# Antibody Fv variants against a PTS EIIB type-3 domain-containing protein

Target, a PTS EIIB type-3 domain-containing protein from Bacillota: MKILILCATGTSSNIVVESVKKAVGDLNIKIAAKGIEEIEDNVESCDLILLGPQIKYKLETVQKVVEDKNIPVGIIDSMDYGLCRGEEILNKAIQLISLFKGE

Starting Fv, numbered sequentially along each chain: VH: EVQLVQSGAEVKKPGESLKISCKGSGYSFNVAAIGWVRQMPGKGLEWMGDIFVGKSATTYSEKFKVQVTISADKSISTAYLQWSSLKASDTAMYYCARALPIVFKPYLRYYDYWGQGTLVTVSS VL: DIVMTQTPLSLSVTPGQPASISCRSSQSVLDDDGDNYLHWYLQKPGQSPQLLIYKASNRESGVPDRFSGSGSGTDFTLKISRVEAEDVGVYYCSQGVEDPITFGQGTKVEIK

Here is the predicted structure of the unmutated complex.
């Protein structure tokens, strides 16, 4: 399973990504974090795209870019992002992937 | 190009079964939702229900919940609307429509592409 | 259920003149993030519905800029700055914030 997190450029986005990576533990899940301008180069083998809340206005753009690639798209809850709740972000992502993809 | 192509018009008698189809192309069918919308002759639009295709999870309007079954076959990118026993009051145009769900809030929807419609006529 | 009420139900417009359609919801259509899940569809004669405006004010790709949406919470407006012949049909507002998804009654726009 590969999850791509798209963030606005900035130092705080690495802290949230690192909290998600820490929550992965022994699970077979790859976390990649990129700026929104890098989306087309990073969608290969991607199972889920999550937007940081600061770029939520790009949701429909991202959905249309990947509409032919079997990749669901979501937005990280702004409270979970602001408080670096990596475990909560990861758990919600895993539960909802199975809802959309039957995994 | 995104397309939703529906099965052709149907003329049926009360009590007969029917299954109409909606085939999606030009996008990844499995990550989308397909909604079904009824339009009775000369009337407005009524939401019947959605299927979130990847999970085969359905949600129904209470009005239609016991009257129809919504399903999908992911292998052929096709959603279905099915009646076990048609009534004359089921005479209507039926549209399928696509939504792209938000993972954490899949209930938030709007339909960006619509099928051409399937006219169902039920008369004795 | 959220009831969607459109006014007027019928509108006859001279070509090149503006048109305005109101949509009122019985409950707020704001989601938790402050987005209004209020949408506008056009059904041209003999055609299926097509999306014009999503989330109150966003034009779908290919929709002319003479169409604009505004409003928040429970009160919404669709404006056509200069009505053209191809704009005739029935306009529906719809909420997509909760199940069941509901539509307004439709506003029939005609050229006089």
């Amino acid at each position: 399973m590969k999850i791509l997190i798209l963030c606005a450029t900035g130092t705080s986005s690495n802290i949230v990504v690192e909290s998600v990576k820490k929550a992965v533990g022994d699970l077979n899940i790859k976390i990649a974090a990129k700026g929104i301008e890098e989306i087309e180069d990073n969608v290969e083998s991607c199972d889920l795209i999550l937007l940081g809340p600061q770029i939520k206005y790009k949701l429909e753009t991202v959905q249309k870019v990947v509409e032919d690639k079997n990749i669901p798209v979501g937005i990280i809850d702004s409270m979970d992002y602001g408080l670096c709740r990596g475990e909560e972000i990861l758990n919600k992502a895993i539960q909802l992937i199975s809802l959309f993809k039957g995994e | 190009e995104v397309q939703l192509v529906q099965s052709g018009a149907e003329v049926k008698k009360p009590g007969e079964s029917l299954k109409i189809s909606c085939k999606g192309s030009g996008y990844s069918f499995n990550v989308a939702a397909i909604g079904w919308v009824r339009q009775m002759p000369g009337k407005g639009l009524e939401w019947m229900g959605d299927i979130f295709v990847g999970k085969s999870a359905t949600t129904y309007s209470e009005k239609f919940k016991v009257q129809v079954t919504i399903s999908a076959d992911k292998s052929i990118s096709t959603a279905y609307l099915q009646w076990s026993s048609l009534k004359a009051s089921d005479t209507a145009m039926y549209y399928c429509a696509r939504a792209l769900p938000i993972v954490f809030k899949p209930y938030l929807r709007y339909y960006d592409y619509w099928g051409q419609g399937t006219l169902v006529t039920v008369s004795s | 259920d959220i009831v969607m009420t459109q006014t007027p139900l019928s509108l006859s417009v001279t070509p090149g003149q503006p048109a305005s359609i109101s949509c009122r919801s019985s409950q707020s259509v704001l989601d938790d993030d402050g987005d209004n899940y209020l949408h506008w569809y056009l059904q041209k004669p003999g055609q299926s519905p097509q999306l014009l405006i999503y989330k109150a004010s966003n034009r779908e790709s290919g929709v002319p800029d003479r169409f604009s949406g505004s409003g928040s919470g429970t009160d919404f407006t669709l404006k056509i700055s200069r009505v053209e012949a191809e704009d005739v049909g029935v306009y529906y507002c719809s909420q997509g914030v909760e199940d069941p998804i509901t539509f307004g009654q439709g506003t029939k726009v005609e050229i006089k």

All structures and effects on binding below are a prediction model's presumably reasonable guesses, and none has been measured.

Variant 1. Mutating S to H at VH position 28 and K to S at VL position 55 ranks far worse than the starting design, which remains the incumbent. VH S28, in CDR-H1, normally hydrogen-bonds to target E67 and N70, while VL K55, in CDR-L2, forms a salt bridge with target E60. Serine cannot supply that charge, but with no reliable pose for the variant, neither mutation can be singled out.

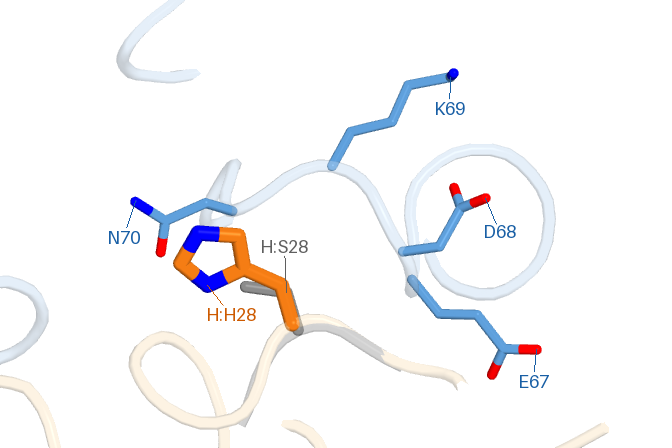
S to H at VH position 28, overlaid on the earlier pose, with the old side chain gray, the new one orange and target E67 to N70 blue. Here and below, any dashes link polar atoms that lie close in one sampled model; the text follows the consensus of the predictions, so the two can differ.

Variant 2. With Y to F at VH position 27 and L to V at VL position 30, predicted binding is stronger, and both mutations are kept. VH Y27 in CDR-H1 rests against target E67, whereas phenylalanine, lacking the hydroxyl, only grazes target E67 and D68. VL position 30, in CDR-L1, has no stable contact either way. The contacts do not explain the gain.

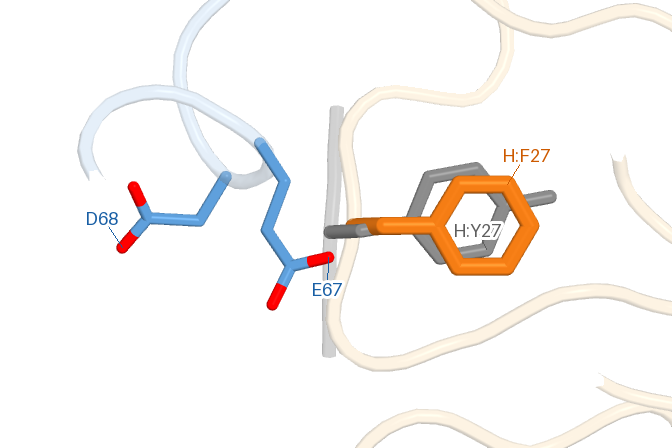
Y to F at VH position 27, beside target E67 and D68.

Variant 3. V to S at VH position 31 and I to D at VH position 102 together rank better and join the incumbent. In CDR-H3, VH I102 lies against target L59 and G74. Aspartate instead meets target G74 and I75 and hydrogen-bonds to the I75 backbone, which an aliphatic side chain cannot do. In CDR-H1, serine gives up most of valine's packing against target N70, I71 and F100, while VH V2 and F27 settle onto target E67. The new hydrogen bond is a plausible source of the gain, though neither mutation is tested alone.

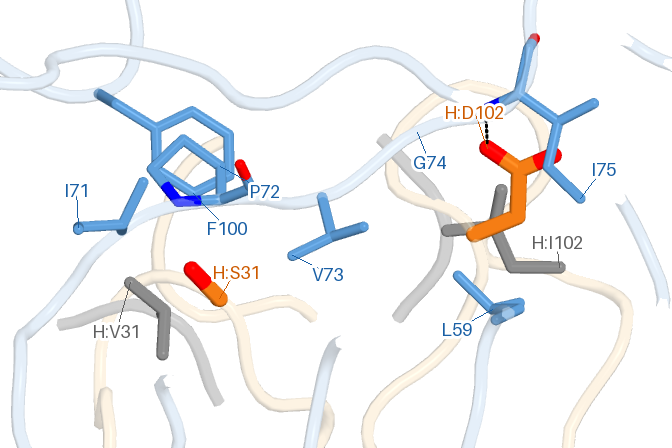
I to D at VH position 102 and V to S at VH position 31, with target L59, I71 to I75 and F100.

Variant 4. S to F at VH position 31 with F to Q at VH position 104 is expected to hurt greatly, so the incumbent stays. VH F104, in CDR-H3, sits among target L50, G74, I75, K92 and L96. Glutamine bonds to the target I75 backbone but retains packing only with L96. VH F31 adds contact with target N70 to P72 and F100, which apparently cannot offset a poorly filled hydrophobic pocket and may itself be unfavorable.

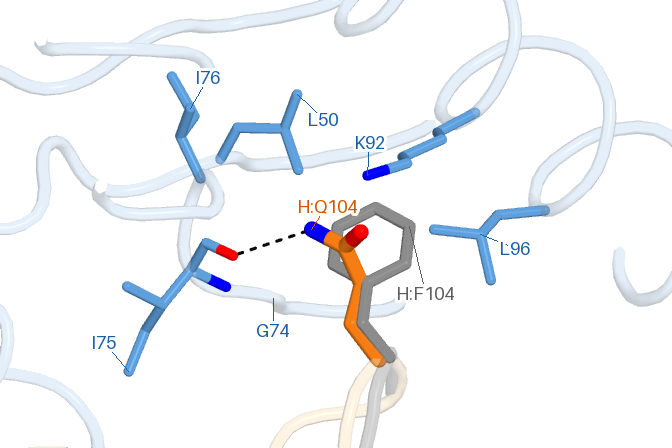
F to Q at VH position 104, among target L50, I75, K92 and L96.

Variant 5. The combination of F to Y at VH position 27 and S to T at VH position 28 is far inferior by the score and is dropped. The restored tyrosine only brushes target E67, where phenylalanine packs. Threonine keeps serine's main-chain bond to target E67 and also bonds to the backbone of target E67 and N70. These modest shifts do not account for so large a loss.

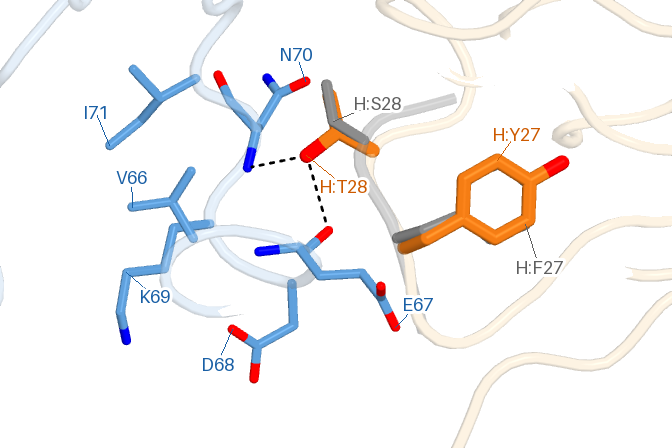
S to T at VH position 28 and F to Y at VH position 27, along target V66 to I71.

Variant 6. V to W at VH position 103, F to W at VH position 104 and Y to W at VL position 37 give what is expected to be a stronger binder, and all three carry forward. VH W103 preserves valine's contacts with target P72, V73, L96 and F100, including the main-chain bond to V73. VH W104 leaves target L96 but extends to I76, D77, I89 and A93 and gains a backbone hydrogen bond with target K92. Its larger ring may fill the pocket more fully, though its share of the gain is unknown. VL position 37, in CDR-L1, makes no lasting contact before or after. Elsewhere, VH S31 gains a bond to the target K69 backbone, and VL D33 one to target S78.

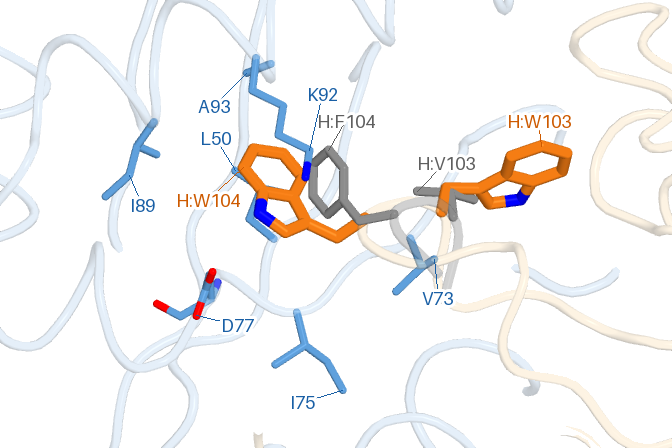
F to W at VH position 104 and V to W at VH position 103, with target L50, V73, I75, I89 and K92.

Variant 7. Predicted binding is much weaker with F to M at VH position 27 and D to A at VL position 35, and neither is kept. In the incumbent, VH F27 leans on target E67, and VL D35 in CDR-L1 pairs with the charge of target K56. Losing that salt bridge may matter, but the variant cannot be placed on the target with confidence.

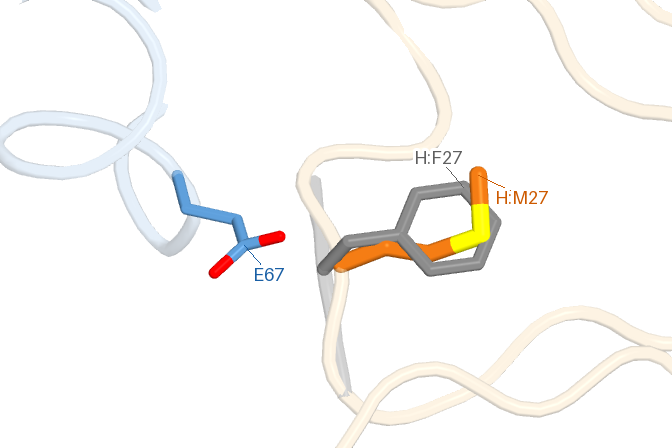
F to M at VH position 27, overlaid on the earlier pose beside target E67.

Variant 8. R to Y at VH position 98 plus D to E at VH position 102 ranks far worse, leaving the incumbent unchanged. Tyrosine cannot reproduce the salt bridge from VH R98, at the base of CDR-H3, to target E67. Glutamate retains the charge of VH D102 but may be too long for its bond to the target I75 backbone. Both explanations are tentative because the new pose is uncertain.

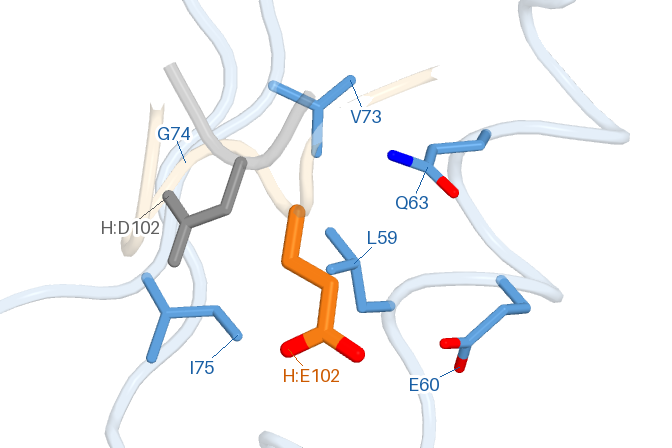
D to E at VH position 102, overlaid on the earlier pose near target L59, G74 and I75.

Variant 9. With S to A at VH position 31 and W to M at VH position 104, the design ranks about the same, and the incumbent is retained. Alanine lacks serine's bond to the target K69 backbone. Methionine covers less of the pocket than tryptophan but still reaches target L50, G74, I75 and K92. A flexible hydrophobic side chain therefore seems acceptable here, unless the two mutations offset each other.

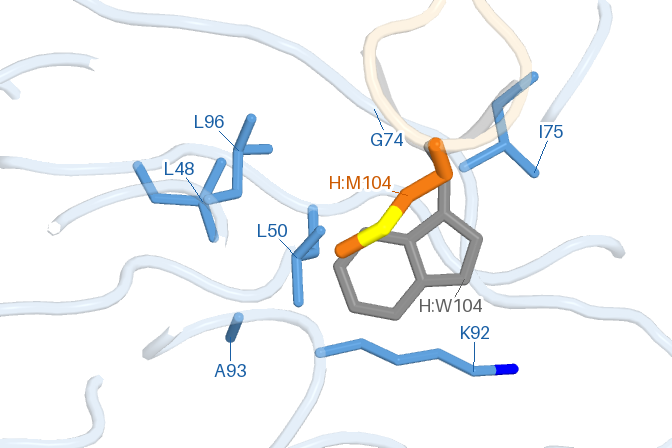
W to M at VH position 104, among target L50, G74, I75 and K92.

Variant 10. A much weaker binder is expected from S to T at VH position 28 and Y to R at VL position 54, so both are discarded. In the VL framework, arginine replaces tyrosine's packing against target E60 with a salt bridge. Threonine bonds along the backbone of target E67 to K69. However, VH F27 loses target E67, VH S31 loses target K69, and VH W103 stops packing against target V73. The added polar contacts may come at the cost of the overall fit.

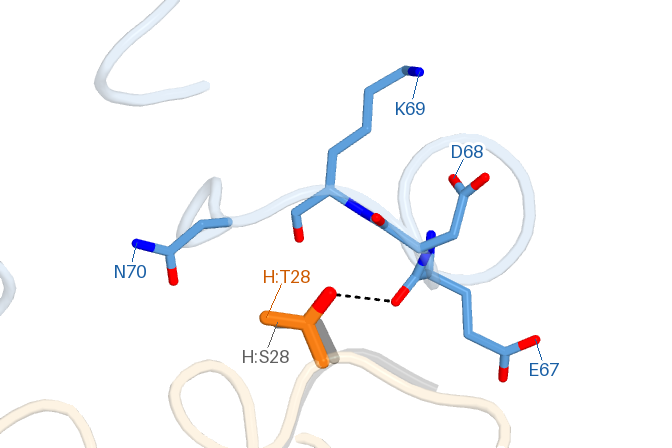
S to T at VH position 28, beside target E67 to N70.

Variant 11. Reverting D to I at VH position 102 and W to F at VH position 104 is far inferior by the score, and the incumbent stands. No dependable pose emerges. Isoleucine cannot make aspartate's bond to target I75, and phenylalanine presumably loses tryptophan's reach toward target I89 and A93. Both residues do contact the target in the starting design, so their effect may depend on the surrounding mutations.

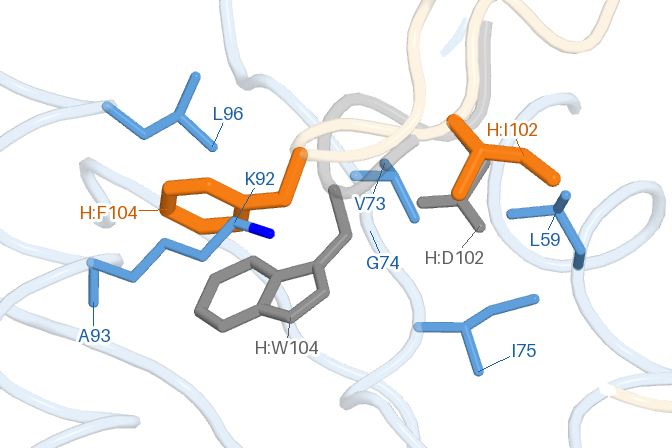
W to F at VH position 104 and D to I at VH position 102, overlaid on the earlier pose near target L59, I75 and K92.

Variant 12. W to V at VH position 103 and W to K at VH position 104 are expected to hurt severely and are not adopted. The variant's placement is unresolved. Valine makes the same contacts as VH W103 in earlier designs, so suspicion falls on lysine, which would bring a charge into the pocket lined by target L50, I75 and I89, close to target K92.

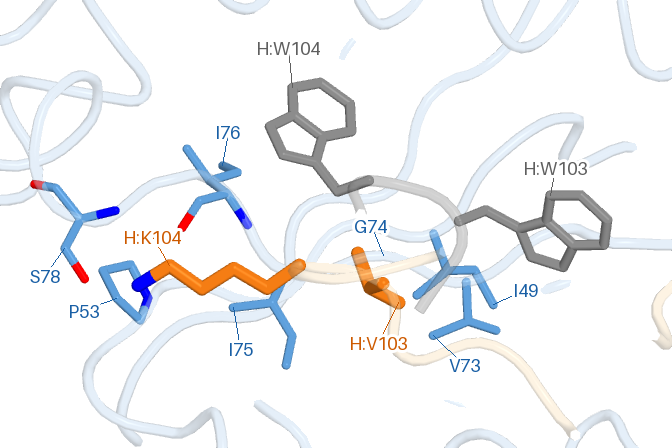
W to K at VH position 104 and W to V at VH position 103, overlaid on the earlier pose near target V73 to I76.

Variant 13. Pairing S to K at VH position 31 with W to K at VH position 104 makes predicted binding far weaker, and the incumbent holds. Again there is no trustworthy pose. The result fits a penalty for burying lysine in tryptophan's pocket, although a long side chain may also be unwelcome where VH S31 meets the target K69 backbone.

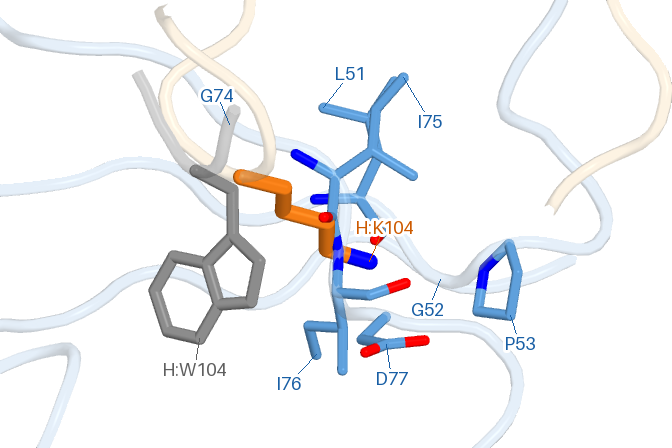
W to K at VH position 104, overlaid on the earlier pose near target G74 to D77.

Variant 14. S to V at VH position 31 with D to Y at VH position 102 ranks far worse and is set aside. Valine trades the bond to target K69 for packing against target N70 and F100. Tyrosine leaves target G74 and I75 to lie on L59 and hydrogen-bond with E60. Its neighbor VH W103 loses both its packing and its main-chain bond with target V73. This suggests that CDR-H3 slips off the target strand, a loss that new VL salt bridges to target K56 and K64 do not appear to repay.

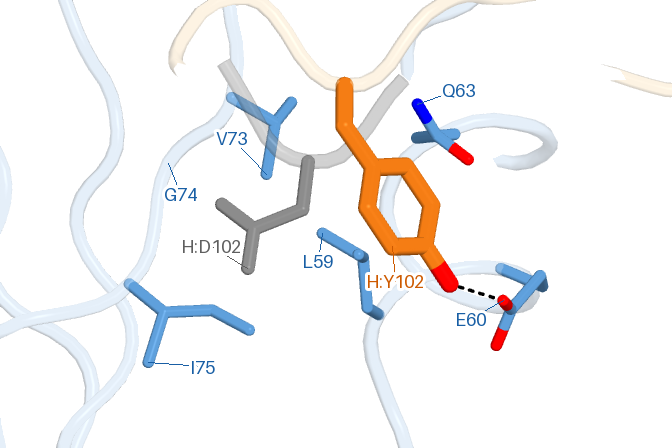
D to Y at VH position 102, with target L59, E60 and V73 to I75.

Variant 15. Mutating L to V at VH position 100 and P to L at VH position 101 is expected to give a far weaker binder, so the incumbent remains. Both original CDR-H3 residues make backbone hydrogen bonds with target Q63, and the leucine also rests against it. Adding a beta branch and removing proline's constraint could reshape the loop, but the pose is too uncertain to tell.

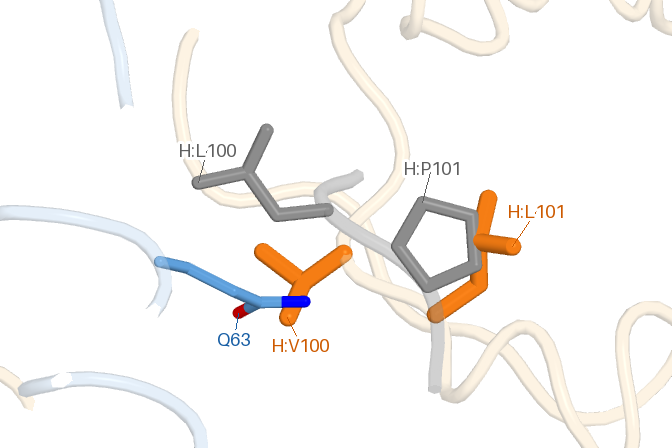
P to L at VH position 101 and L to V at VH position 100, beside target Q63.

Variant 16. W to I at VH position 103 with D to S at VL position 33 is inferior by the score and is not kept. Isoleucine touches the same target residues as tryptophan, with less bulk. In CDR-L1, serine keeps the backbone bond with target K56 and removes a like charge near target D77, but loses the bond to target S78. CDR-H1 also sheds contacts with target E67, K69 and N70. Either mutation could be responsible.

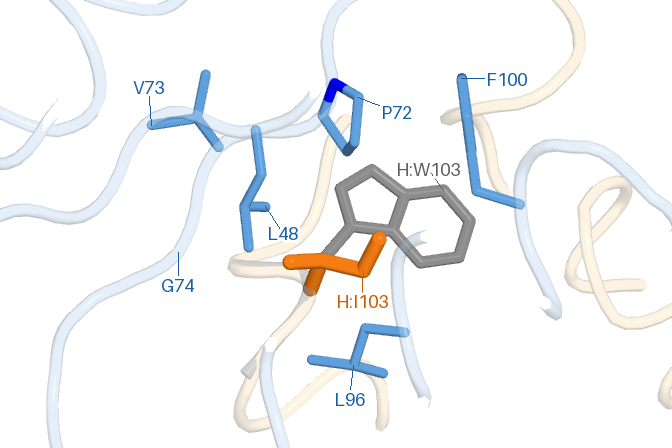
W to I at VH position 103, among target P72, V73, L96 and F100.

Variant 17. For S to R at VH position 28 and W to Y at VH position 104, predicted binding is much weaker, and the incumbent is unchanged. Without a credible pose, the cause is open. Arginine may crowd the loop around target K69 where serine fits, and tyrosine may put a hydroxyl into the largely nonpolar pocket that tryptophan fills.

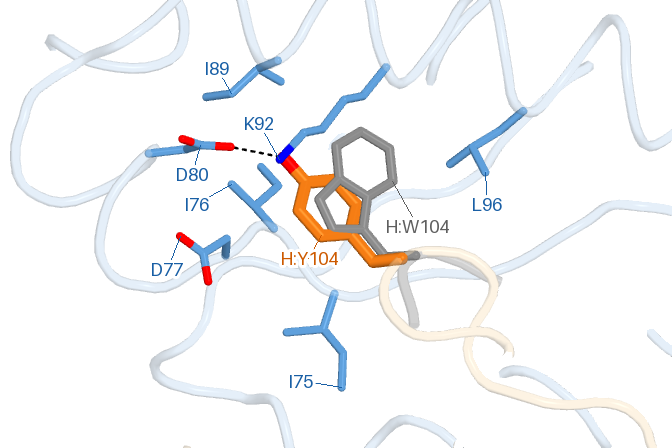
W to Y at VH position 104, overlaid on the earlier pose near target I75, D77, I89 and K92.

The best design is variant 6, which includes the mutations of variants 2 and 3. It carries VH F27, S31, D102, W103 and W104 with VL V30 and W37, ranks far better than the start, and has a confidently predicted interface.

Final sequence: VH: EVQLVQSGAEVKKPGESLKISCKGSGFSFNSAAIGWVRQMPGKGLEWMGDIFVGKSATTYSEKFKVQVTISADKSISTAYLQWSSLKASDTAMYYCARALPDWWKPYLRYYDYWGQGTLVTVSS VL: DIVMTQTPLSLSVTPGQPASISCRSSQSVVDDDGDNWLHWYLQKPGQSPQLLIYKASNRESGVPDRFSGSGSGTDFTLKISRVEAEDVGVYYCSQGVEDPITFGQGTKVEIK

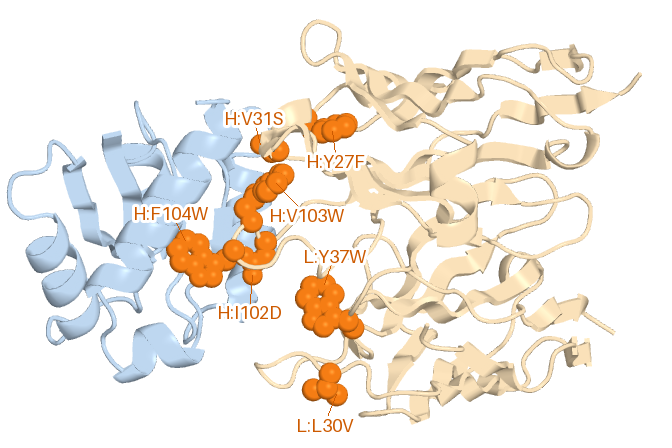
The whole final complex, with the target pale blue, the binder pale orange and side chains that differ from the start as orange spheres.

The predictions favor a CDR-H3 that lies along the target strand from V73 to I75. At VH position 102 they favor aspartate, a short hydrogen-bond acceptor that reaches the strand's backbone. VH position 103 suits a hydrophobic residue, tryptophan in the best design, that covers target P72, L96 and F100 while its main chain pairs with target V73. VH position 104 suits a large hydrophobic side chain, tryptophan or possibly methionine, in the pocket around target L50, I75 and K92.

Around this core, the favored design keeps small residues against the target loop from E67 to N70: serine at VH position 28, and serine or perhaps alanine at VH position 31. It also retains VH F27 against target E67, VH L100 and P101 at target Q63, and VL Y54 against target E60. Salt bridges run from VH R98 to target E67, VL D35 to target K56, and VL K55 to target E60.

The predictions argue against glutamine, lysine or tyrosine at VH position 104, replacing VH D102, and enlarging VH S28 or S31. Each of these is tested only alongside another mutation, so the warnings rest on patterns across variants. Extra contacts at the rim do not appear to compensate for disturbing the fit of CDR-H3.